User: What surface of the target does this binder cover? The target is a zinc finger SWIM domain-containing protein 7-like sequence from Branchiostoma, and the binder is an 81-residue minibinder.

Target: MASGQLGTVATQLLLEVKHLYSRNSYLSDDLLSALQDVFGTSLLASLDIVDRKGVTHVTCPSGRHLYLVVGSSGRLYTCLPSGLYCPCSFFTYATLMRGESLVCKHVLAVQLSQAMGTFQHLTVSDEELVGLLMNKDTAQ

Starting binder: NSSASVLILLKIFVKVLKMAETSKDLKVVFEKAEKVYEKMKKKYEEIKSSEGEESSYSITLLSVLIKLMKDILKELKKAQQ

Predicted structure:
Amino acid sequence: MASGQLGTVATQLLLEVKHLYSRNSYLSDDLLSALQDVFGTSLLASLDIVDRKGVTHVTCPSGRHLYLVVGSSGRLYTCLPSGLYCPCSFFTYATLMRGESLVCKHVLAVQLSQAMGTFQHLTVSDEELVGLLMNKDTAQ
Amino acid sequence: NSSASVLILLKIFVKVLKMAETSKDLKVVFEKAEKVYEKMKKKYEEIKSSEGEESSYSITLLSVLIKLMKDILKELKKAQQ
């Protein structure tokens, strides 16, 4: 019911992150507090991933792309750009099955890295990118 | 500054949205939502008159919040009938 409105606010808040971070190079306490209210428990963990430079934008010659996120244990999660999908158990359980959270920490880390411009970048072969896509469910 | 004020209103909006979802007392929620809506409109006019343009991300965010709050008020009014 309210998840659609919260999703709209989340989108606009991430645009605000992009704007303010591009000017200030930091996230204010007010912005962090608003992010916490919208994204909940995922925020702190996602910011840790971003601070560790744990999000990599992966591209290949055919134009396909995805995001690799390094979790706290060193596990690698493949997140899809168009579906805001993550193979982790939190995304499957809390987001897909329960509808209780907008996104998991891995997807939020991708969104924040996009807004803040802090992606690592990697180009791989088309075959390597397909391999990453084929293994996405094993990262759970 | 205007960015901080809008973020505070966003936080209040999220609280109202969560109250509306739990739906214990829709009349109380409606009254709070109505007060917040009026505060948002007043802040919008303050920012718009002082800056005189729509290029700010903060004023865009506030306009979205106002539209969402208006929709929530309509839904709450229907639910009380």

Model: It covers a mostly helical face. The binder's first helix lies across target Leu6, Val9 and the stretch from Asp30 to Asp37, while its third meets target Thr8, Gln12, Glu16 and His19. All structures and binding effects here are computed estimates that only experiments could confirm.

User: Do the binder changes T22V and L68A count as a gain of binding?

Model: Yes, a predicted gain, and this becomes the working design. Binder position 22 makes no steady contact either way. On the third helix, Leu68 packed against target Thr8; the smaller Ala68 meets target Gln5, and binder Val64 picks up Thr8. Less bulk may let the helix settle, though neither change is tested alone.

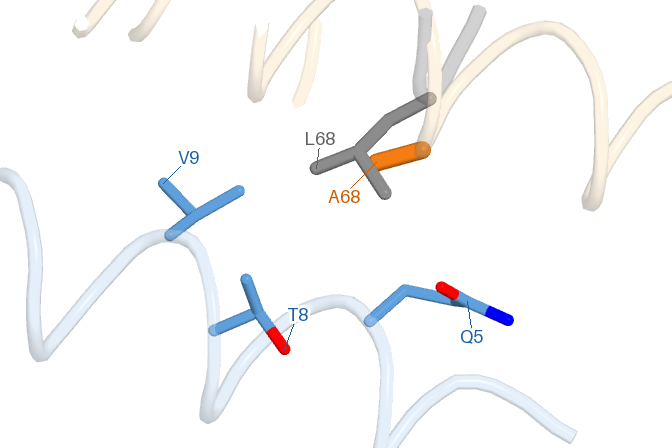
L68A beside target Gln5, Thr8 and Val9, with the old side chain gray, the new one orange and target residues blue. In every panel, a dashed line is a polar contact in that particular model; the text counts only contacts that most of the models share.

User: Is K11L with L17F enhancing, neutral or detrimental?

Model: Strongly detrimental, as predicted, with no reliable bound arrangement. Binder Lys11 hydrogen-bonded to target Ser33 and formed a salt bridge with Asp37, neither of which leucine can do. Phenylalanine may also crowd target Ala2 and Leu6, where binder Leu17 sat.

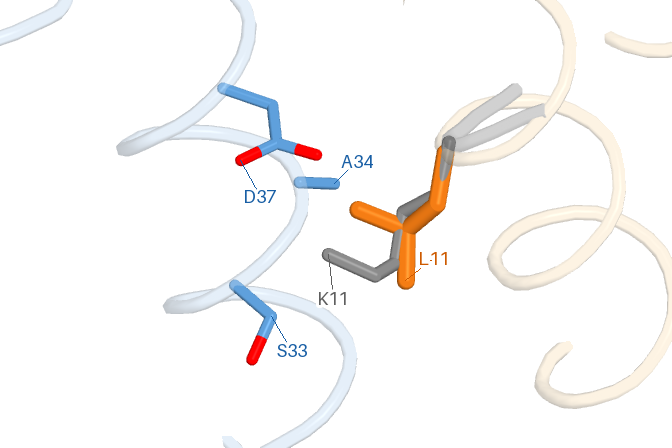
K11L near target Ser33, Ala34 and Asp37.

User: Do L7Y and L10D weaken or strengthen the grip?

Model: They greatly weaken the predicted grip, leaving the binder's placement uncertain. Its Leu7 rested on target Asp30 and Leu31, and its Leu10 on Val9, Leu13 and Ala34. Burying aspartate in that greasy patch is probably costly, and tyrosine may be too large.

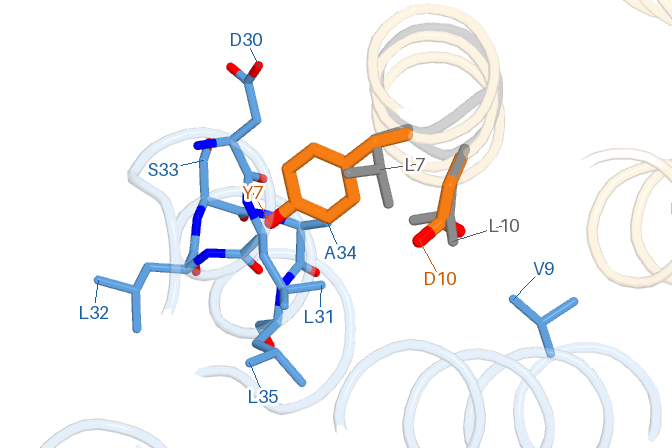
L10D and L7Y laid onto the earlier design's pose, near target Val9 and Asp30 through Leu35.

User: Does V64L gain binding?

Model: No, it is predicted to lose a great deal. Binder Val64 fits against target Thr8, Val9 and Gln12, whereas leucine misses Val9. Both are hydrophobic, so the longer shape is the likely problem.

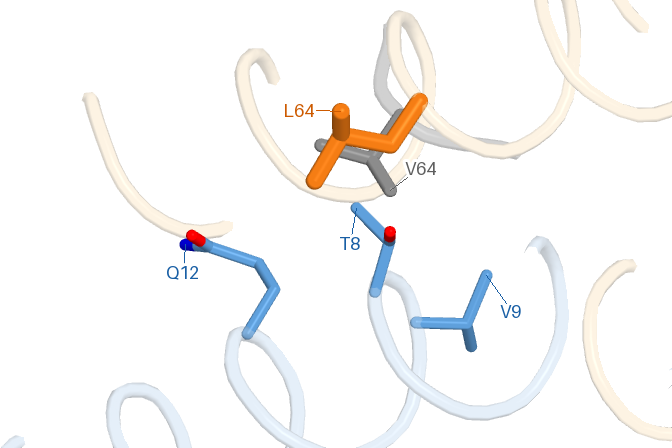
V64L beside target Thr8, Val9 and Gln12.

User: How would you classify A68V?

Model: Detrimental to predicted affinity. Valine still touches target Gln5, but binder Leu10 loses target Val9 and binder Val64 loses target Thr8. The extra bulk may push the surfaces apart.

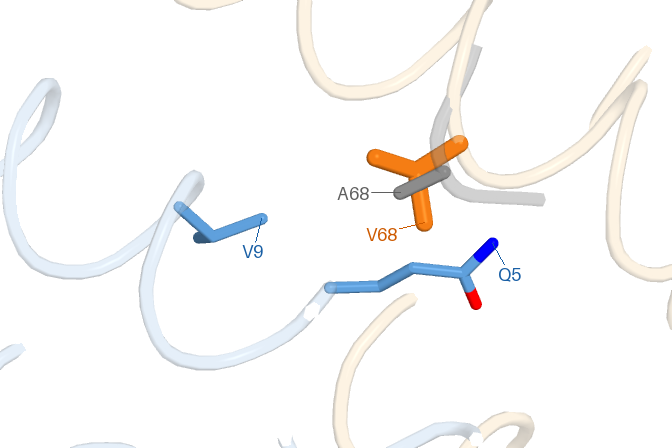
A68V beside target Gln5 and Val9.

User: What do F13L, V14A, L61M and D71E together do to the grip?

Model: They weaken it sharply in the prediction, and no dependable pose emerges. The original side chains touched target Val9, Asp37, Gln12 and Gln5, respectively. Shrinking two first-helix residues may remove support, but the four effects cannot be separated.

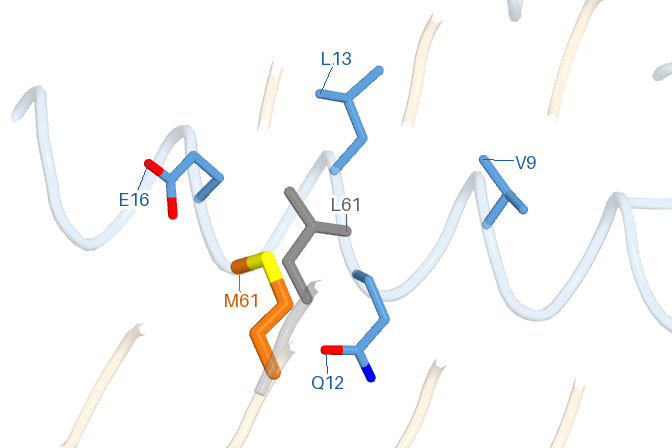
L61M near target Val9, Gln12, Leu13 and Glu16.

User: Is T60S a gain-of-binding variant?

Model: No, predicted binding is neutral, so threonine stays. Binder Thr60 leans on target Gln12, which serine only grazes. That methyl group apparently contributes little.

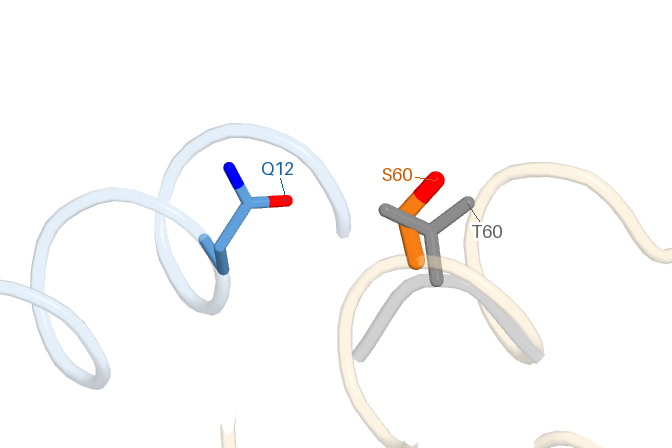
T60S beside target Gln12.

User: Which class does V14L fall into?

Model: Strongly detrimental, by prediction. Leucine keeps valine's contact with target Asp37 and reaches Val38, but binder Ser3 loses its hydrogen bond to target Glu16, and binder Leu10 leaves target Val9. The larger side chain seems to dislodge the first helix.

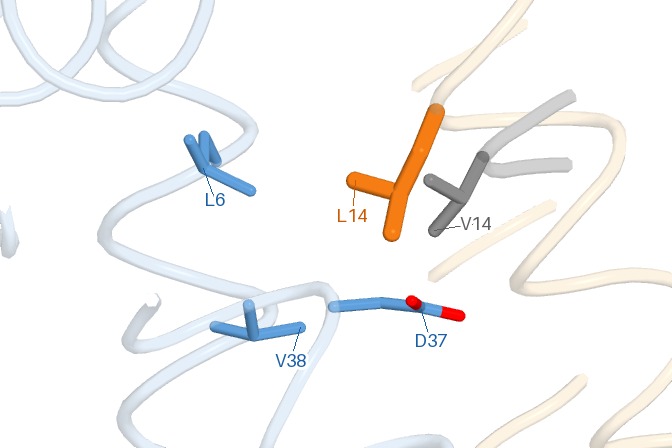
V14L among target Leu6, Asp37 and Val38.

User: Is the hold tighter or looser with K11R, Y57R, S58H and A68V?

Model: Much looser, as modelled. Binder Arg11 keeps the salt bridge to target Asp37, and binder Arg57 and His58 both engage target Glu16. However, Arg57 sits near the like-charged target Arg23, and binder Leu10 loses target Val9 and Leu13. Val68, already unfavorable alone, may contribute.

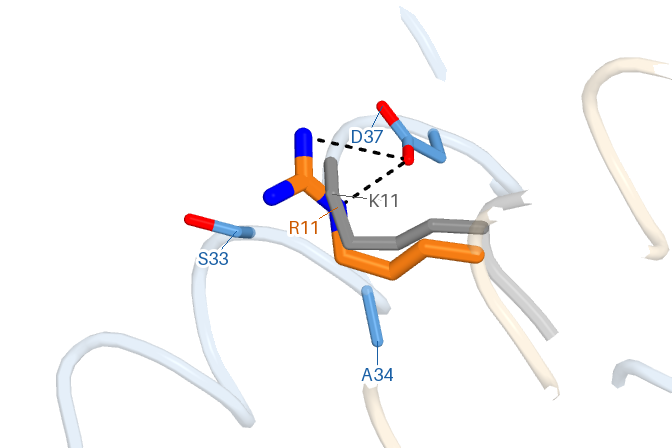
K11R, one of this step's changes, beside target Ser33, Ala34 and Asp37.

User: Does K11R alone gain binding?

Model: Yes, predicted binding improves, and it joins the working design. Arginine gives up lysine's hydrogen bond to target Ser33 but keeps the salt bridge and packs along Ser33, Ala34 and Asp37. Its broad, charged tip probably suits this acidic spot, which suggests the previous loss came from its companions.

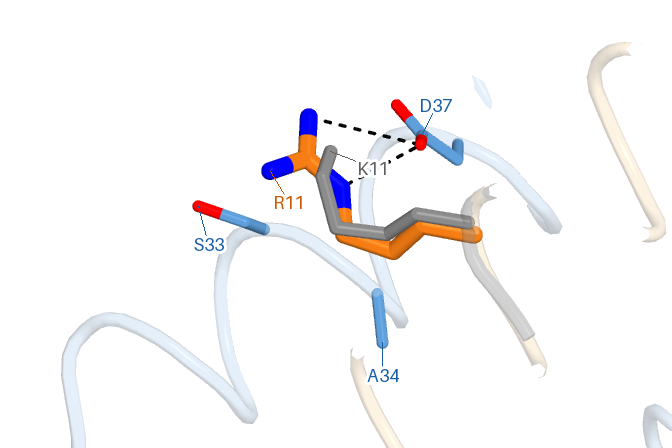
K11R on its own beside target Ser33, Ala34 and Asp37.

User: How do R11K, F13L, Y57R and I72E rate together?

Model: Strongly detrimental to computed affinity. Binder Lys11 undoes the last gain, and binder Leu13 hardly reaches target Val9, where phenylalanine packed. Binder Arg57 forms a salt bridge with target Glu16 and binder Glu72 hydrogen-bonds to target Gln5, but these apparently cannot compensate.

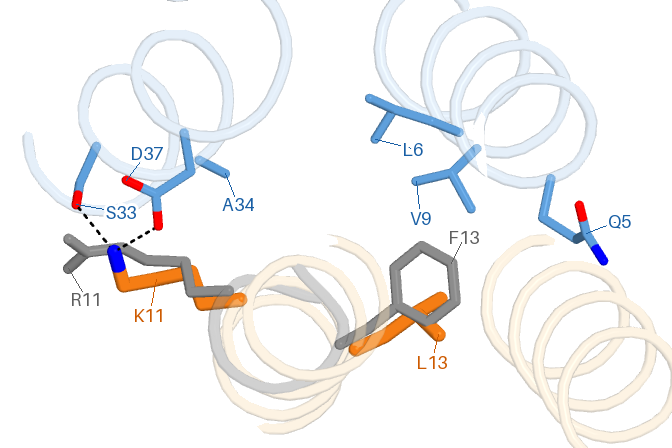
R11K and F13L with target Gln5, Leu6, Val9, Ser33, Ala34 and Asp37.

User: Do V14A and L61M strengthen or weaken the grip?

Model: They weaken it greatly in the model. Binder Met61 keeps leucine's contacts with target Gln12 and Glu16, but binder Ala14 no longer packs against target Asp37. Binder Val64 also loses target Thr8 and Val9, suggesting a shift that either change could cause.

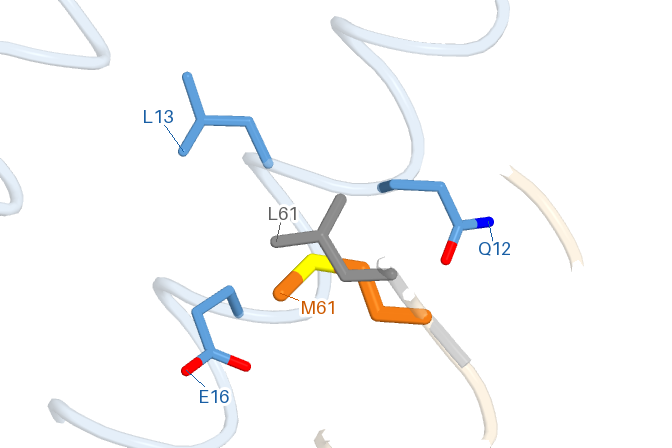
L61M beside target Gln12, Leu13 and Glu16.

User: Is there a gain from Y57R with V64A?

Model: No, a predicted loss. Binder Arg57 touches target His19, as tyrosine did, while binder Ala64 gives up target Thr8 and Val9 and only brushes Gln12. Alanine may leave a gap, although arginine could share the blame.

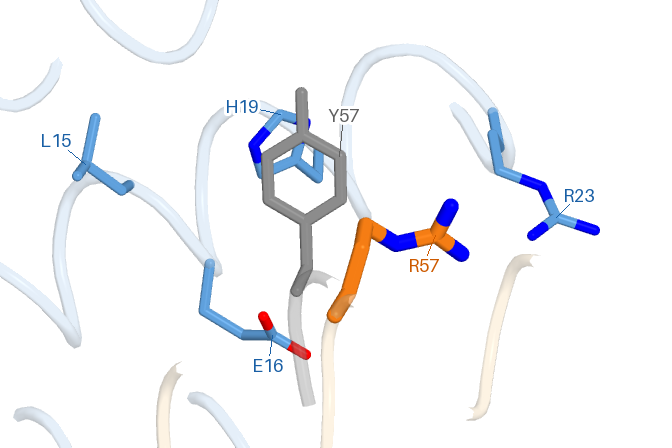
Y57R near target Leu15, Glu16, His19 and Arg23.

User: Enhancing, neutral or detrimental for L7Q?

Model: Strongly detrimental, the prediction says. Glutamine leaves target Asp30 and Leu31 for Ala34, and the binder's Ser3 and Leu10 lose target Glu16 and Val9, respectively. Leucine's nonpolar surface probably anchors this end of the first helix.

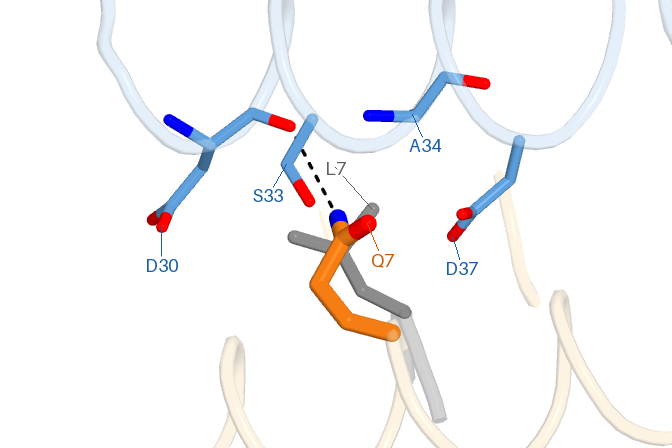
L7Q with the old binder laid onto the new pose, near target Asp30, Ser33, Ala34 and Asp37.

User: Does S3T loosen or tighten the hold?

Model: Neither; the predicted hold is essentially unchanged, and serine stays. Threonine trades the hydrogen bond to target Glu16 for packing against target Leu20, apparently an even exchange.

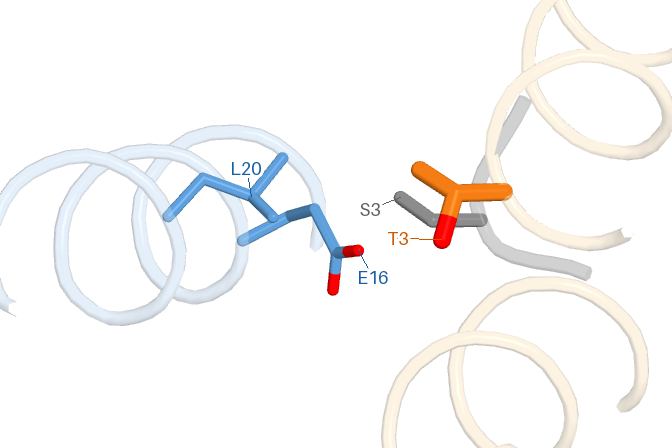
S3T near target Glu16 and Leu20.

User: Should F13Y, V22T, Y57H and D71E be considered a gain of binding?

Model: Yes, a predicted gain, and all four enter the working design. Binder Tyr13 keeps an aromatic ring on target Val9, and the restored Thr22 now touches target Met97. Binder His57 adds a hydrogen bond to its packing against target His19, while binder Glu71 stays on target Gln5. The new contacts may help, but no single change can be credited.

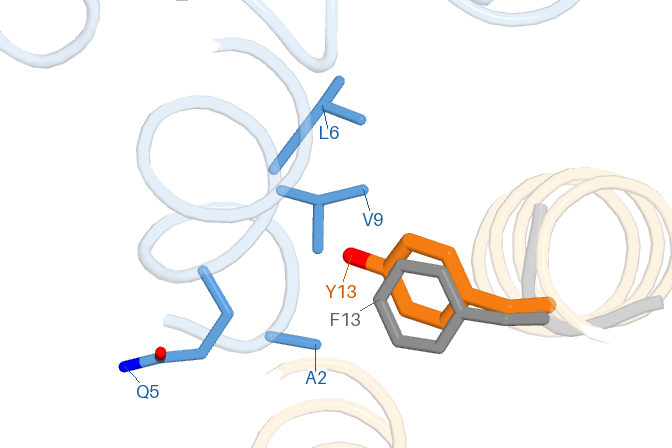
F13Y near target Ala2, Gln5, Leu6 and Val9.

User: And how would you classify V14A alone?

Model: Detrimental to predicted affinity, so valine stays. Alanine scarcely reaches target Asp37, and binder Lys18 loses target Met97. Since leucine also fared poorly here, the space seems sized for valine.

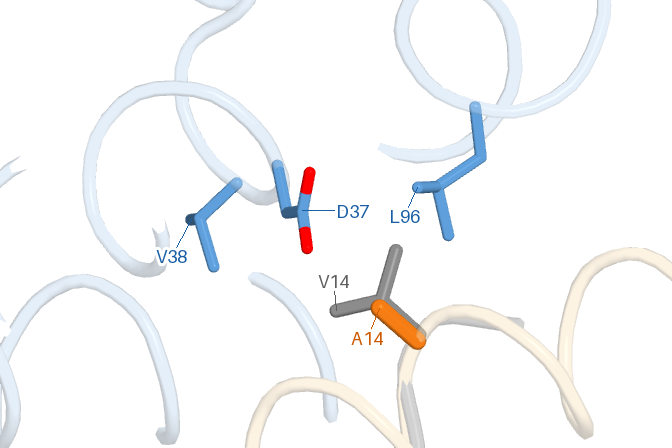
V14A near target Asp37, Val38 and Leu96.

User: Which design is best overall, and what does this target want from a binder?

Model: The best carries K11R, F13Y, Y57H, L68A and D71E. It is predicted to bind far better than the start, with a confidently modelled interface.

Final binder: NSSASVLILLRIYVKVLKMAETSKDLKVVFEKAEKVYEKMKKKYEEIKSSEGEESSHSITLLSVLIKAMKEILKELKKAQQ

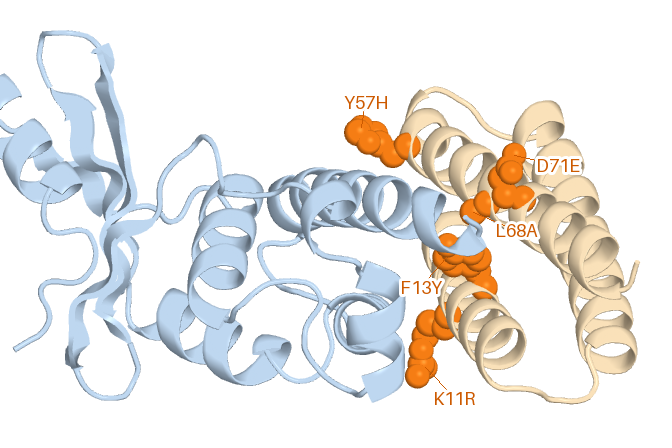
The final complex, with the target pale blue, the binder pale orange and side chains that differ from the start as orange spheres.

Model: On the binder's first helix, the predictions favor leucine at 7 against target Asp30 and Leu31, leucine at 10 against target Val9 and Leu13, and an aromatic ring at 13 over target Val9. Facing target Asp37, they favor arginine at 11 and valine at 14. Binder Leu17, Lys18, Glu21 and Thr22 extend the interface over the patch formed by target Tyr93, Leu96 and Met97.

On the third helix, they favor compact side chains: valine at 64 against target Thr8 and Val9, and alanine at 68 against target Gln5. Binder Leu61 on target Gln12 and Glu16, and binder His57 on target His19, belong to the best design, though neither position is tested alone. Binder positions 3 and 60 tolerate serine or threonine.

The predictions argue against extra bulk at binder positions 14, 64 and 68, alanine at 14, and glutamine at 7. Aspartate at 10, arginine at 57 and alanine at 64 are also suspect, though seen only in combinations. Overall, they favor a close fit around target Val9, and added polar contacts do not appear to make up for losing it.